The starting design was an 83-residue, three-helix minibinder that lay with its first two helices against a GreA/GreB C-terminal domain-containing protein, a transcription elongation factor from Cytophagales.

Target: MTNRIISLLDYQRLKLRIGQIKPDSQVSSSQLITLVRGVNSATLLDPTNIPANVVTMHTRVKLSYPDSQKTVSLQIVYPEEADSTQSKVSVLAPIATALLGRKVNDLVCLLTPYGTVRVKIDYILYQPEAAGDFSL

Starting binder: SDEERLEDIKFLVAYAAKQIRQAQALRRRIRSGGATPESIALLRRQKRALRRRGREVAGRMRALFGTDEVANAFLRAVERGLQ

Computed backbone of the complex, before any changes:
Amino acid sequence: MTNRIISLLDYQRLKLRIGQIKPDSQVSSSQLITLVRGVNSATLLDPTNIPANVVTMHTRVKLSYPDSQKTVSLQIVYPEEADSTQSKVSVLAPIATALLGRKVNDLVCLLTPYGTVRVKIDYILYQPEAAGDFSL
Amino acid sequence: SDEERLEDIKFLVAYAAKQIRQAQALRRRIRSGGATPESIALLRRQKRALRRRGREVAGRMRALFGTDEVANAFLRAVERGLQ
Repeated sequence: MTNRIISLLDYQRLKLRIGQIKPDSQVSSSQLITLVRGVNSATLLDPTNIPANVVTMHTRVKLSYPDSQKTVSLQIVYPEEADSTQSKVSVLAPIATALLGRKVNDLVCLLTPYGTVRVKIDYILYQPEAAGDFSL
Repeated sequence: SDEERLEDIKFLVAYAAKQIRQAQALRRRIRSGGATPESIALLRRQKRALRRRGREVAGRMRALFGTDEVANAFLRAVERGLQ
């Protein structure tokens, strides 16, 4: 079981959002369990103590897929902020759930209907904690 | 493990109950004079989604317990809550 680092602020906001998921949401039971367990087992730190190489909420991160040699960037956001035209991916999406609380250089496995996909966290383009943006 | 599967089921049952209570609150508002085409459509979507979630949970119950008894009792409770 890989331990995650999540800020106390993100933890509180995530617990609230998980409790507010509407009944007509399309979030699968498996995805819900994965997110809840990841959040509940995480090491919690004050936002000012979050290491700069940790993927937090609102972090924009550069990823590579070793098996296909593709690279992408995305920003992890709360569900109401999701916007595919800006690569803002809901934390409820499997890729975002898998990345949250992980560190640069981590190799993360994502289960798909077609097998396991490996994703490497290459570097962080923006982290609110490192930028002092605690109002987001 | 069977312990992890049981804990998953317990969590999902509690979570489904919470979401059913949200749908019941919307139903009460509609029945008390708050009906709009939008709210009626929303309640229908919520019921469909909750029935689907109920079937997912029931499938997990069948897989763990090896019988239909607990799963069918759960599905009846979901349906009663949505009526």

Helix 1 set F11, L12 and Y15 against a hydrophobic patch formed by target I18, L32, I33 and V36. Helix 2 ran along the target's loop from P23 to V27, making mostly polar contacts. All structures and binding changes here were computed, not measured. Each design was built on the best one so far, the parent, and mutations always refer to the binder.

The first design was F11L+L12R+R60H. F11 had packed on target L32, I33 and V36, L12 on S29 and I33, and R60 had hydrogen-bonded to S30. The predicted outcome for binding was a large decline. No reliable pose emerged, perhaps because the hydrophobic face lost a ring and gained a charge.

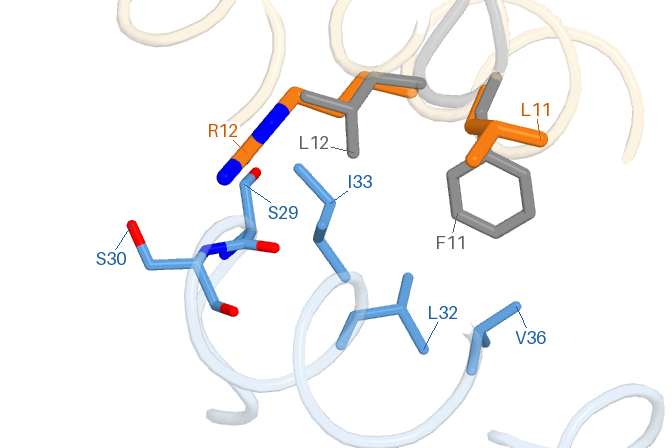
F11L and L12R on the parent's pose near target S29, S30, L32, I33 and V36, with old side chains gray, new ones orange and target residues blue. Only one of the repeated predictions is pictured each time, with dashes for its possible hydrogen bonds; some don't hold up in repeat predictions, and the text doesn't count them.

Next came D8N+K18R+A49K. D8 had touched target I33 and formed a salt bridge with R37, K18 had grazed G19, and A49 had rested on D24. The mutations made modelled binding far worse, leaving the placement uncertain. Neutral asparagine cannot form that salt bridge, which may have contributed.

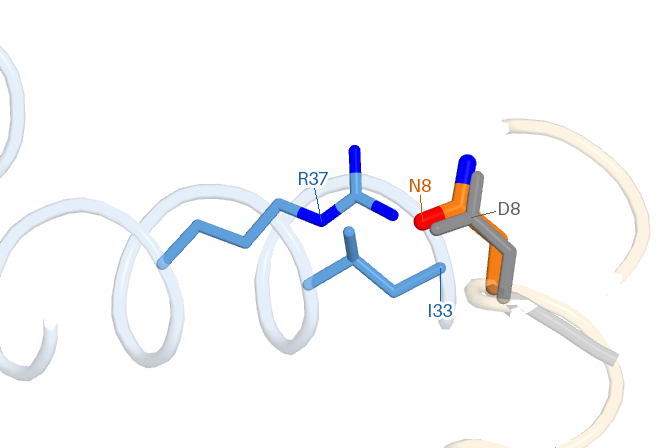
D8N on the parent's pose, beside target I33 and R37.

In Y15F+S32R+G81A, only Y15 had been at the interface, packing on target I18 and L32 and hydrogen-bonding to the I18 backbone. Predicted target engagement improved, and this became the parent. F15 packed on target I21 and L32, and binder E56 added packing on target S29. A ring without a hydroxyl may suit this greasy spot, though A81 could also have helped by steadying helix 3.

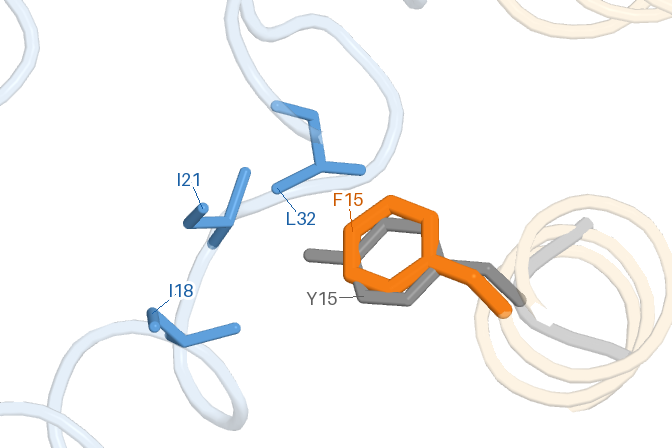
Y15F with target I18, I21 and L32.

E7Y+F15Y+A49L changed the noncontacting E7, the ring on target I21 and L32, and the alanine on D24. The computed result was a steep decline. The binder sat differently, with Y7 brushing target K70 and neither Y15 nor L49 holding a contact. Tyrosine 15 had fitted the original pose, so it seems unlikely to explain the move alone.

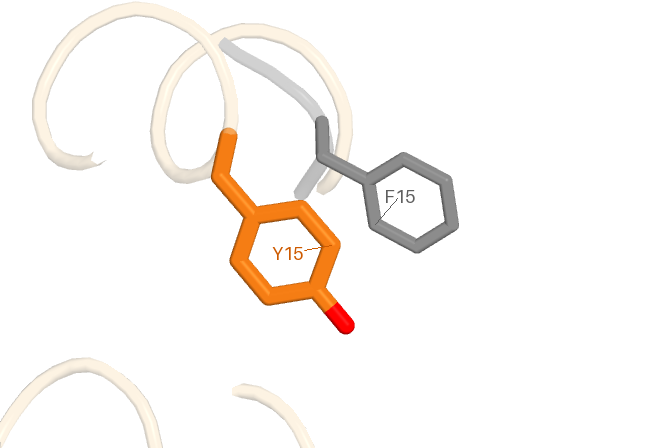
F15Y, with the old binder laid onto the new pose.

K18E+R52D replaced a lysine grazing target G19 and an arginine hydrogen-bonded to Q26. The pair was predicted to bind much worse. The pose shifted, bringing E18 onto target A93, leaving D52 without a partner and pulling F11 off target L32. Two charge reversals may have disfavored the approach to a loop carrying the acidic D24.

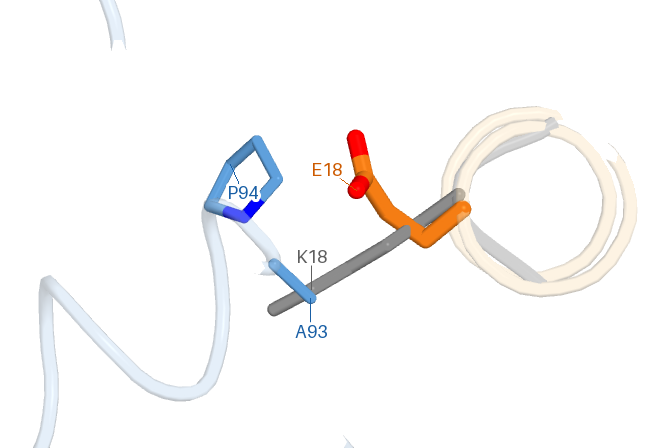
K18E near target A93 and P94, with the old binder laid onto the new pose.

A49F+R60M+L64Y altered the contact with target D24, the hydrogen bond to S30 and a leucine outside the interface. Modelled engagement fell far below the parent's. F49 reached target D24 and Q26, while M60 and Y64 made no lasting contact. The extra packing may not have repaid the lost hydrogen bond, or the bulkier residues may have strained the bundle.

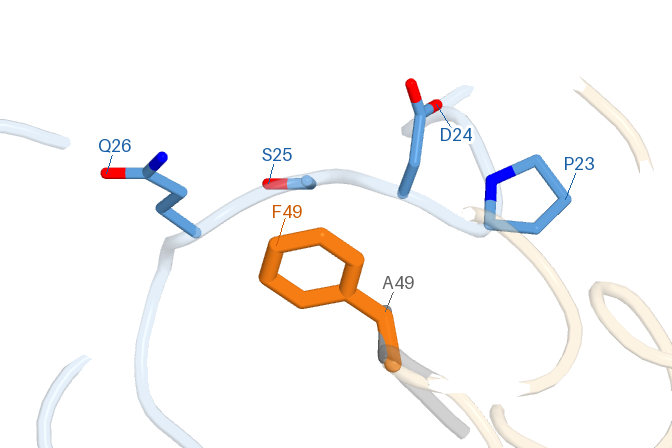
A49F beside target P23, D24, S25 and Q26.

A49P+L50N+R53V followed. A49 had sat on target D24 and L50 on P23, while R53 had hydrogen-bonded to S29 and the V27 backbone. The predicted outcome was a large decline, with no dependable pose. Proline probably disrupted helix 2, and valine cannot replace arginine's hydrogen bonds.

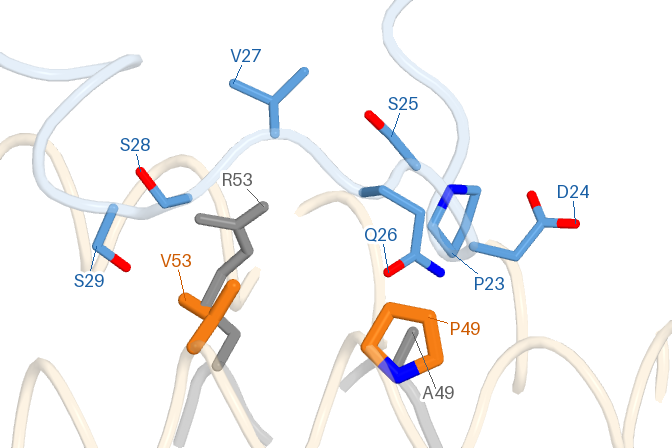
R53V and A49P on the parent's pose, along target P23 to S29.

D8A+K18E+R45M changed the salt-bridge partners of target R37 and D24, plus the lysine near G19. These made computed binding far worse, and the complex was left unresolved. Losing both ion pairs is a plausible cause, although K18E was also present.

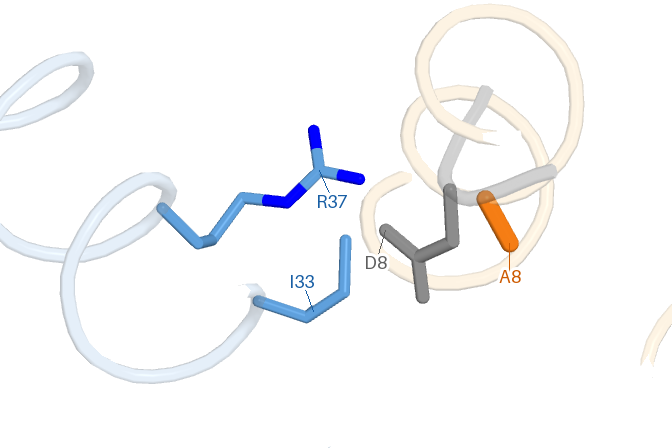
D8A on the parent's pose, near target I33 and R37.

In L12A+F15S+A49E, the old residues had covered target S29 and I33, I21 and L32, and D24, respectively. Predicted engagement dropped sharply, without a credible pose. Smaller side chains presumably left the hydrophobic patch underfilled, while E49 risked repelling target D24.

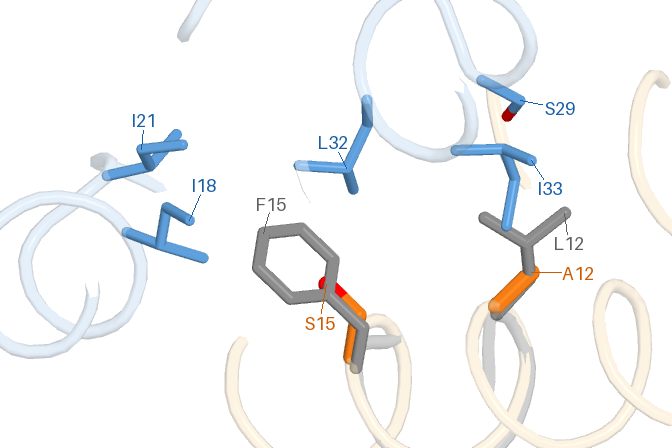
F15S and L12A on the parent's pose, with target I18, I21, S29, L32 and I33.

L42F+R45L+Q46I concerned the residues around target D24: L42 had skimmed it, R45 had paired with its charge, and Q46 had packed on it and on P23. The modelled outcome was a major decline. F42 still only skimmed D24, L45 lost contact and I46 kept just P23. The aspartate likely preferred polar neighbors.

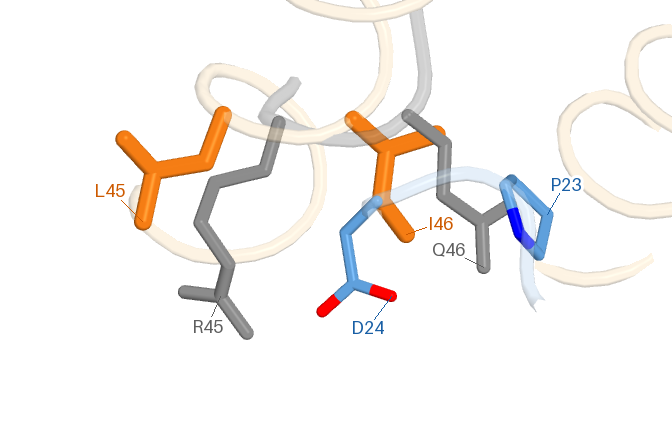
Q46I and R45L beside target P23 and D24.

F15M+R45Q swapped the ring on target I21 and L32 and the arginine paired with D24. The design was expected to bind far worse, and no clear pose was found. Methionine lacks the flat ring and glutamine the charge, and either could have mattered.

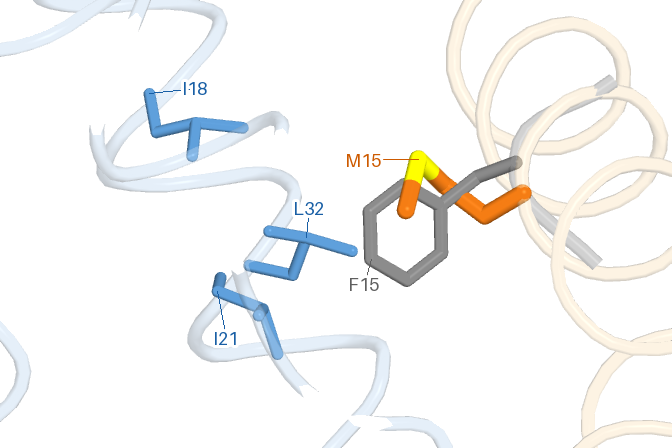
F15M on the parent's pose, with target I18, I21 and L32.

F15L+Q19F changed the same ring and a glutamine that had lain on target P23 and hydrogen-bonded to the loop backbone. Computed engagement was greatly reduced, with no trustworthy placement. Phenylalanine cannot supply those side-chain hydrogen bonds, and leucine may have filled position 15 less well.

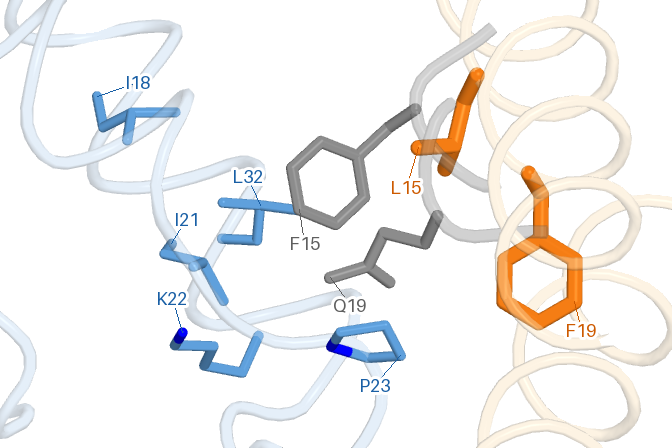
Q19F and F15L on the parent's pose, near target I18, I21, K22, P23 and L32.

F11W+R60Y replaced the ring on target L32, I33 and V36 and the arginine bonded to S30. The predicted outcome was a steep decline. The pose was uncertain, so crowding by tryptophan and loss of the S30 bond both remained possible explanations.

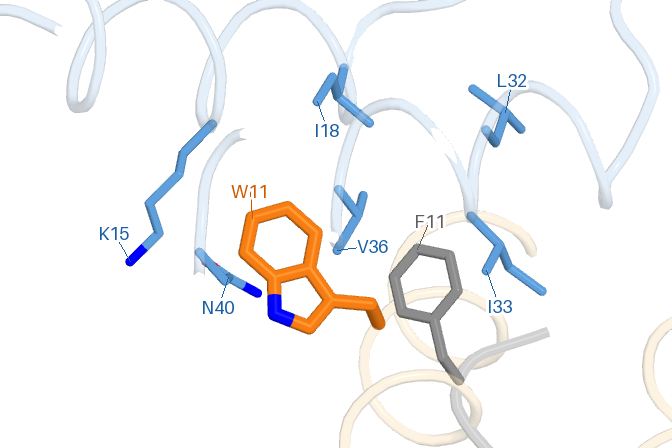
F11W among target K15, I18, L32, I33, V36 and N40.

G59A+E69A+V70P involved three residues with no steady target contact. They made the design bind better in the model, and it became the parent. The new residues made no contacts either, and binder E4 lost its backbone hydrogen bond to target R37, so the contacts did not explain the gain. Alanine may have stiffened helix 2, and proline can suit the start of a helix, as here in helix 3.

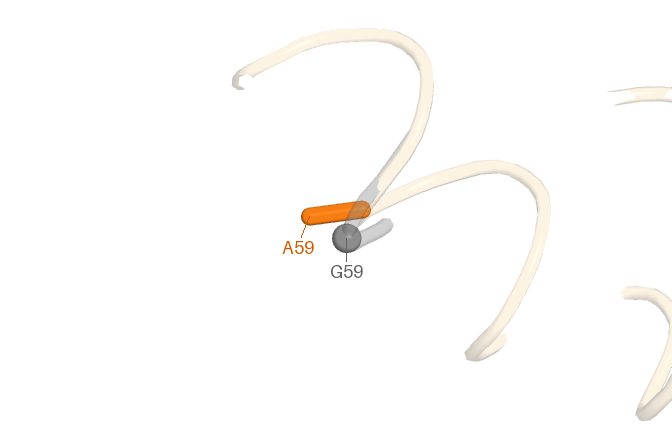
G59A, with no target residue close enough to be drawn.

A16V+L50V changed an alanine off the interface and the leucine on target P23. Predicted engagement improved, and both mutations were kept. V50 stayed on P23, and V16 made no contact. Binder F11, K18 and R45 gained packing on target I18, G19 and D24, respectively, while A49 and E56 loosened their contacts. The valines may have subtly reseated the helices.

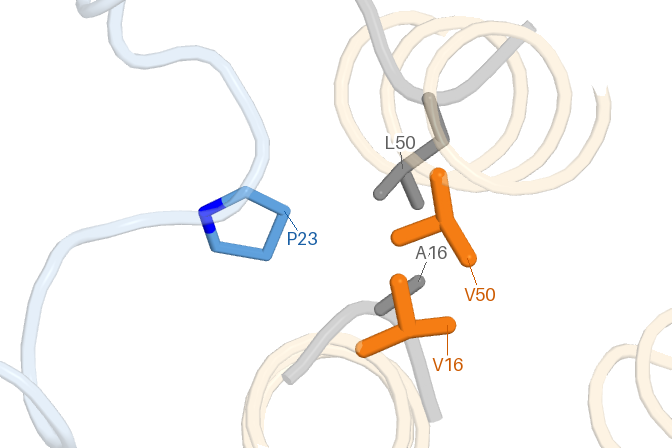
L50V and A16V, with target P23.

In F11L+L42M+A49S, F11 had packed on target I18 and V36, while L42 had lightly touched D24 and A49 both P23 and D24. The computed outcome was a large decline. L11 packed on target I33 and V36, M42 lost contact and S49 rested on D24. Neither L11 nor F15 now packed on target I18, suggesting that the phenylalanine at 11 had helped seat the hydrophobic face.

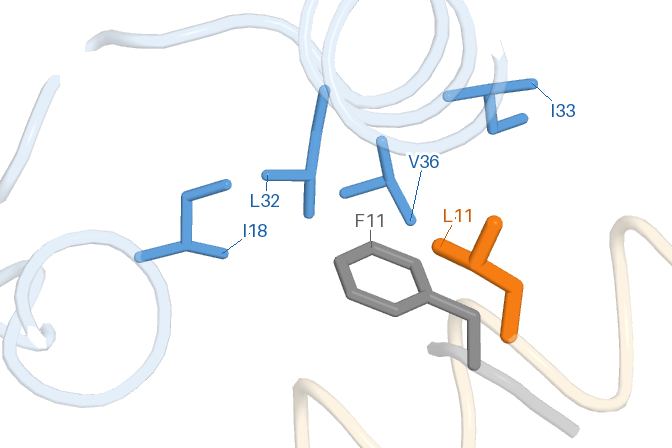
F11L with target I18, L32, I33 and V36.

The best design therefore carried Y15F+A16V+S32R+L50V+G59A+E69A+V70P+G81A. It was predicted to bind far better than the start, with a confidently modelled interface.

Final binder: SDEERLEDIKFLVAFVAKQIRQAQALRRRIRRGGATPESIALLRRQKRAVRRRGREVAARMRALFGTDAPANAFLRAVERALQ

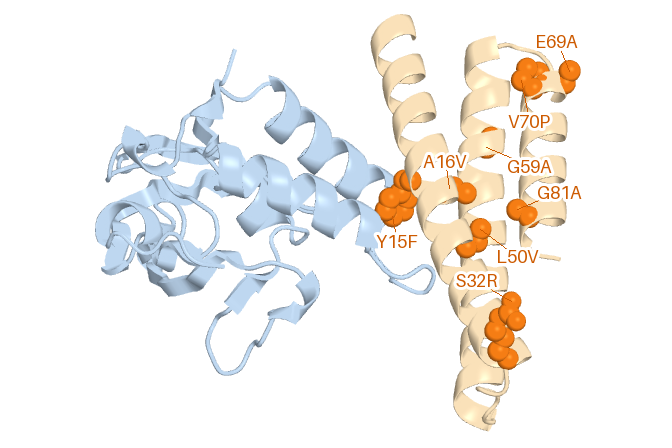
The final complex, with the target pale blue, the binder pale orange and side chains that differ from the start as orange spheres.

For this target, the predictions favored phenylalanines at binder positions 11 and 15 and leucine at 12, together covering target I18, I21, L32, I33 and V36. Around that core they favored complementary charges, with D8 facing target R37 and R45 facing D24. The target's loop backbone and S29 suited the hydrogen-bonding side chains of binder Q19, Q22, R53 and E56, while target P23 was cradled by Q19, Q22, Q46 and a compact V50.

The predictions disfavored shrinking or charging the hydrophobic face, removing the salt bridges, making the surroundings of target D24 greasy and putting proline mid-helix. They also rewarded changes away from the interface, possibly through a steadier fold. Since every design combined mutations, these preferences are inferences rather than isolated effects.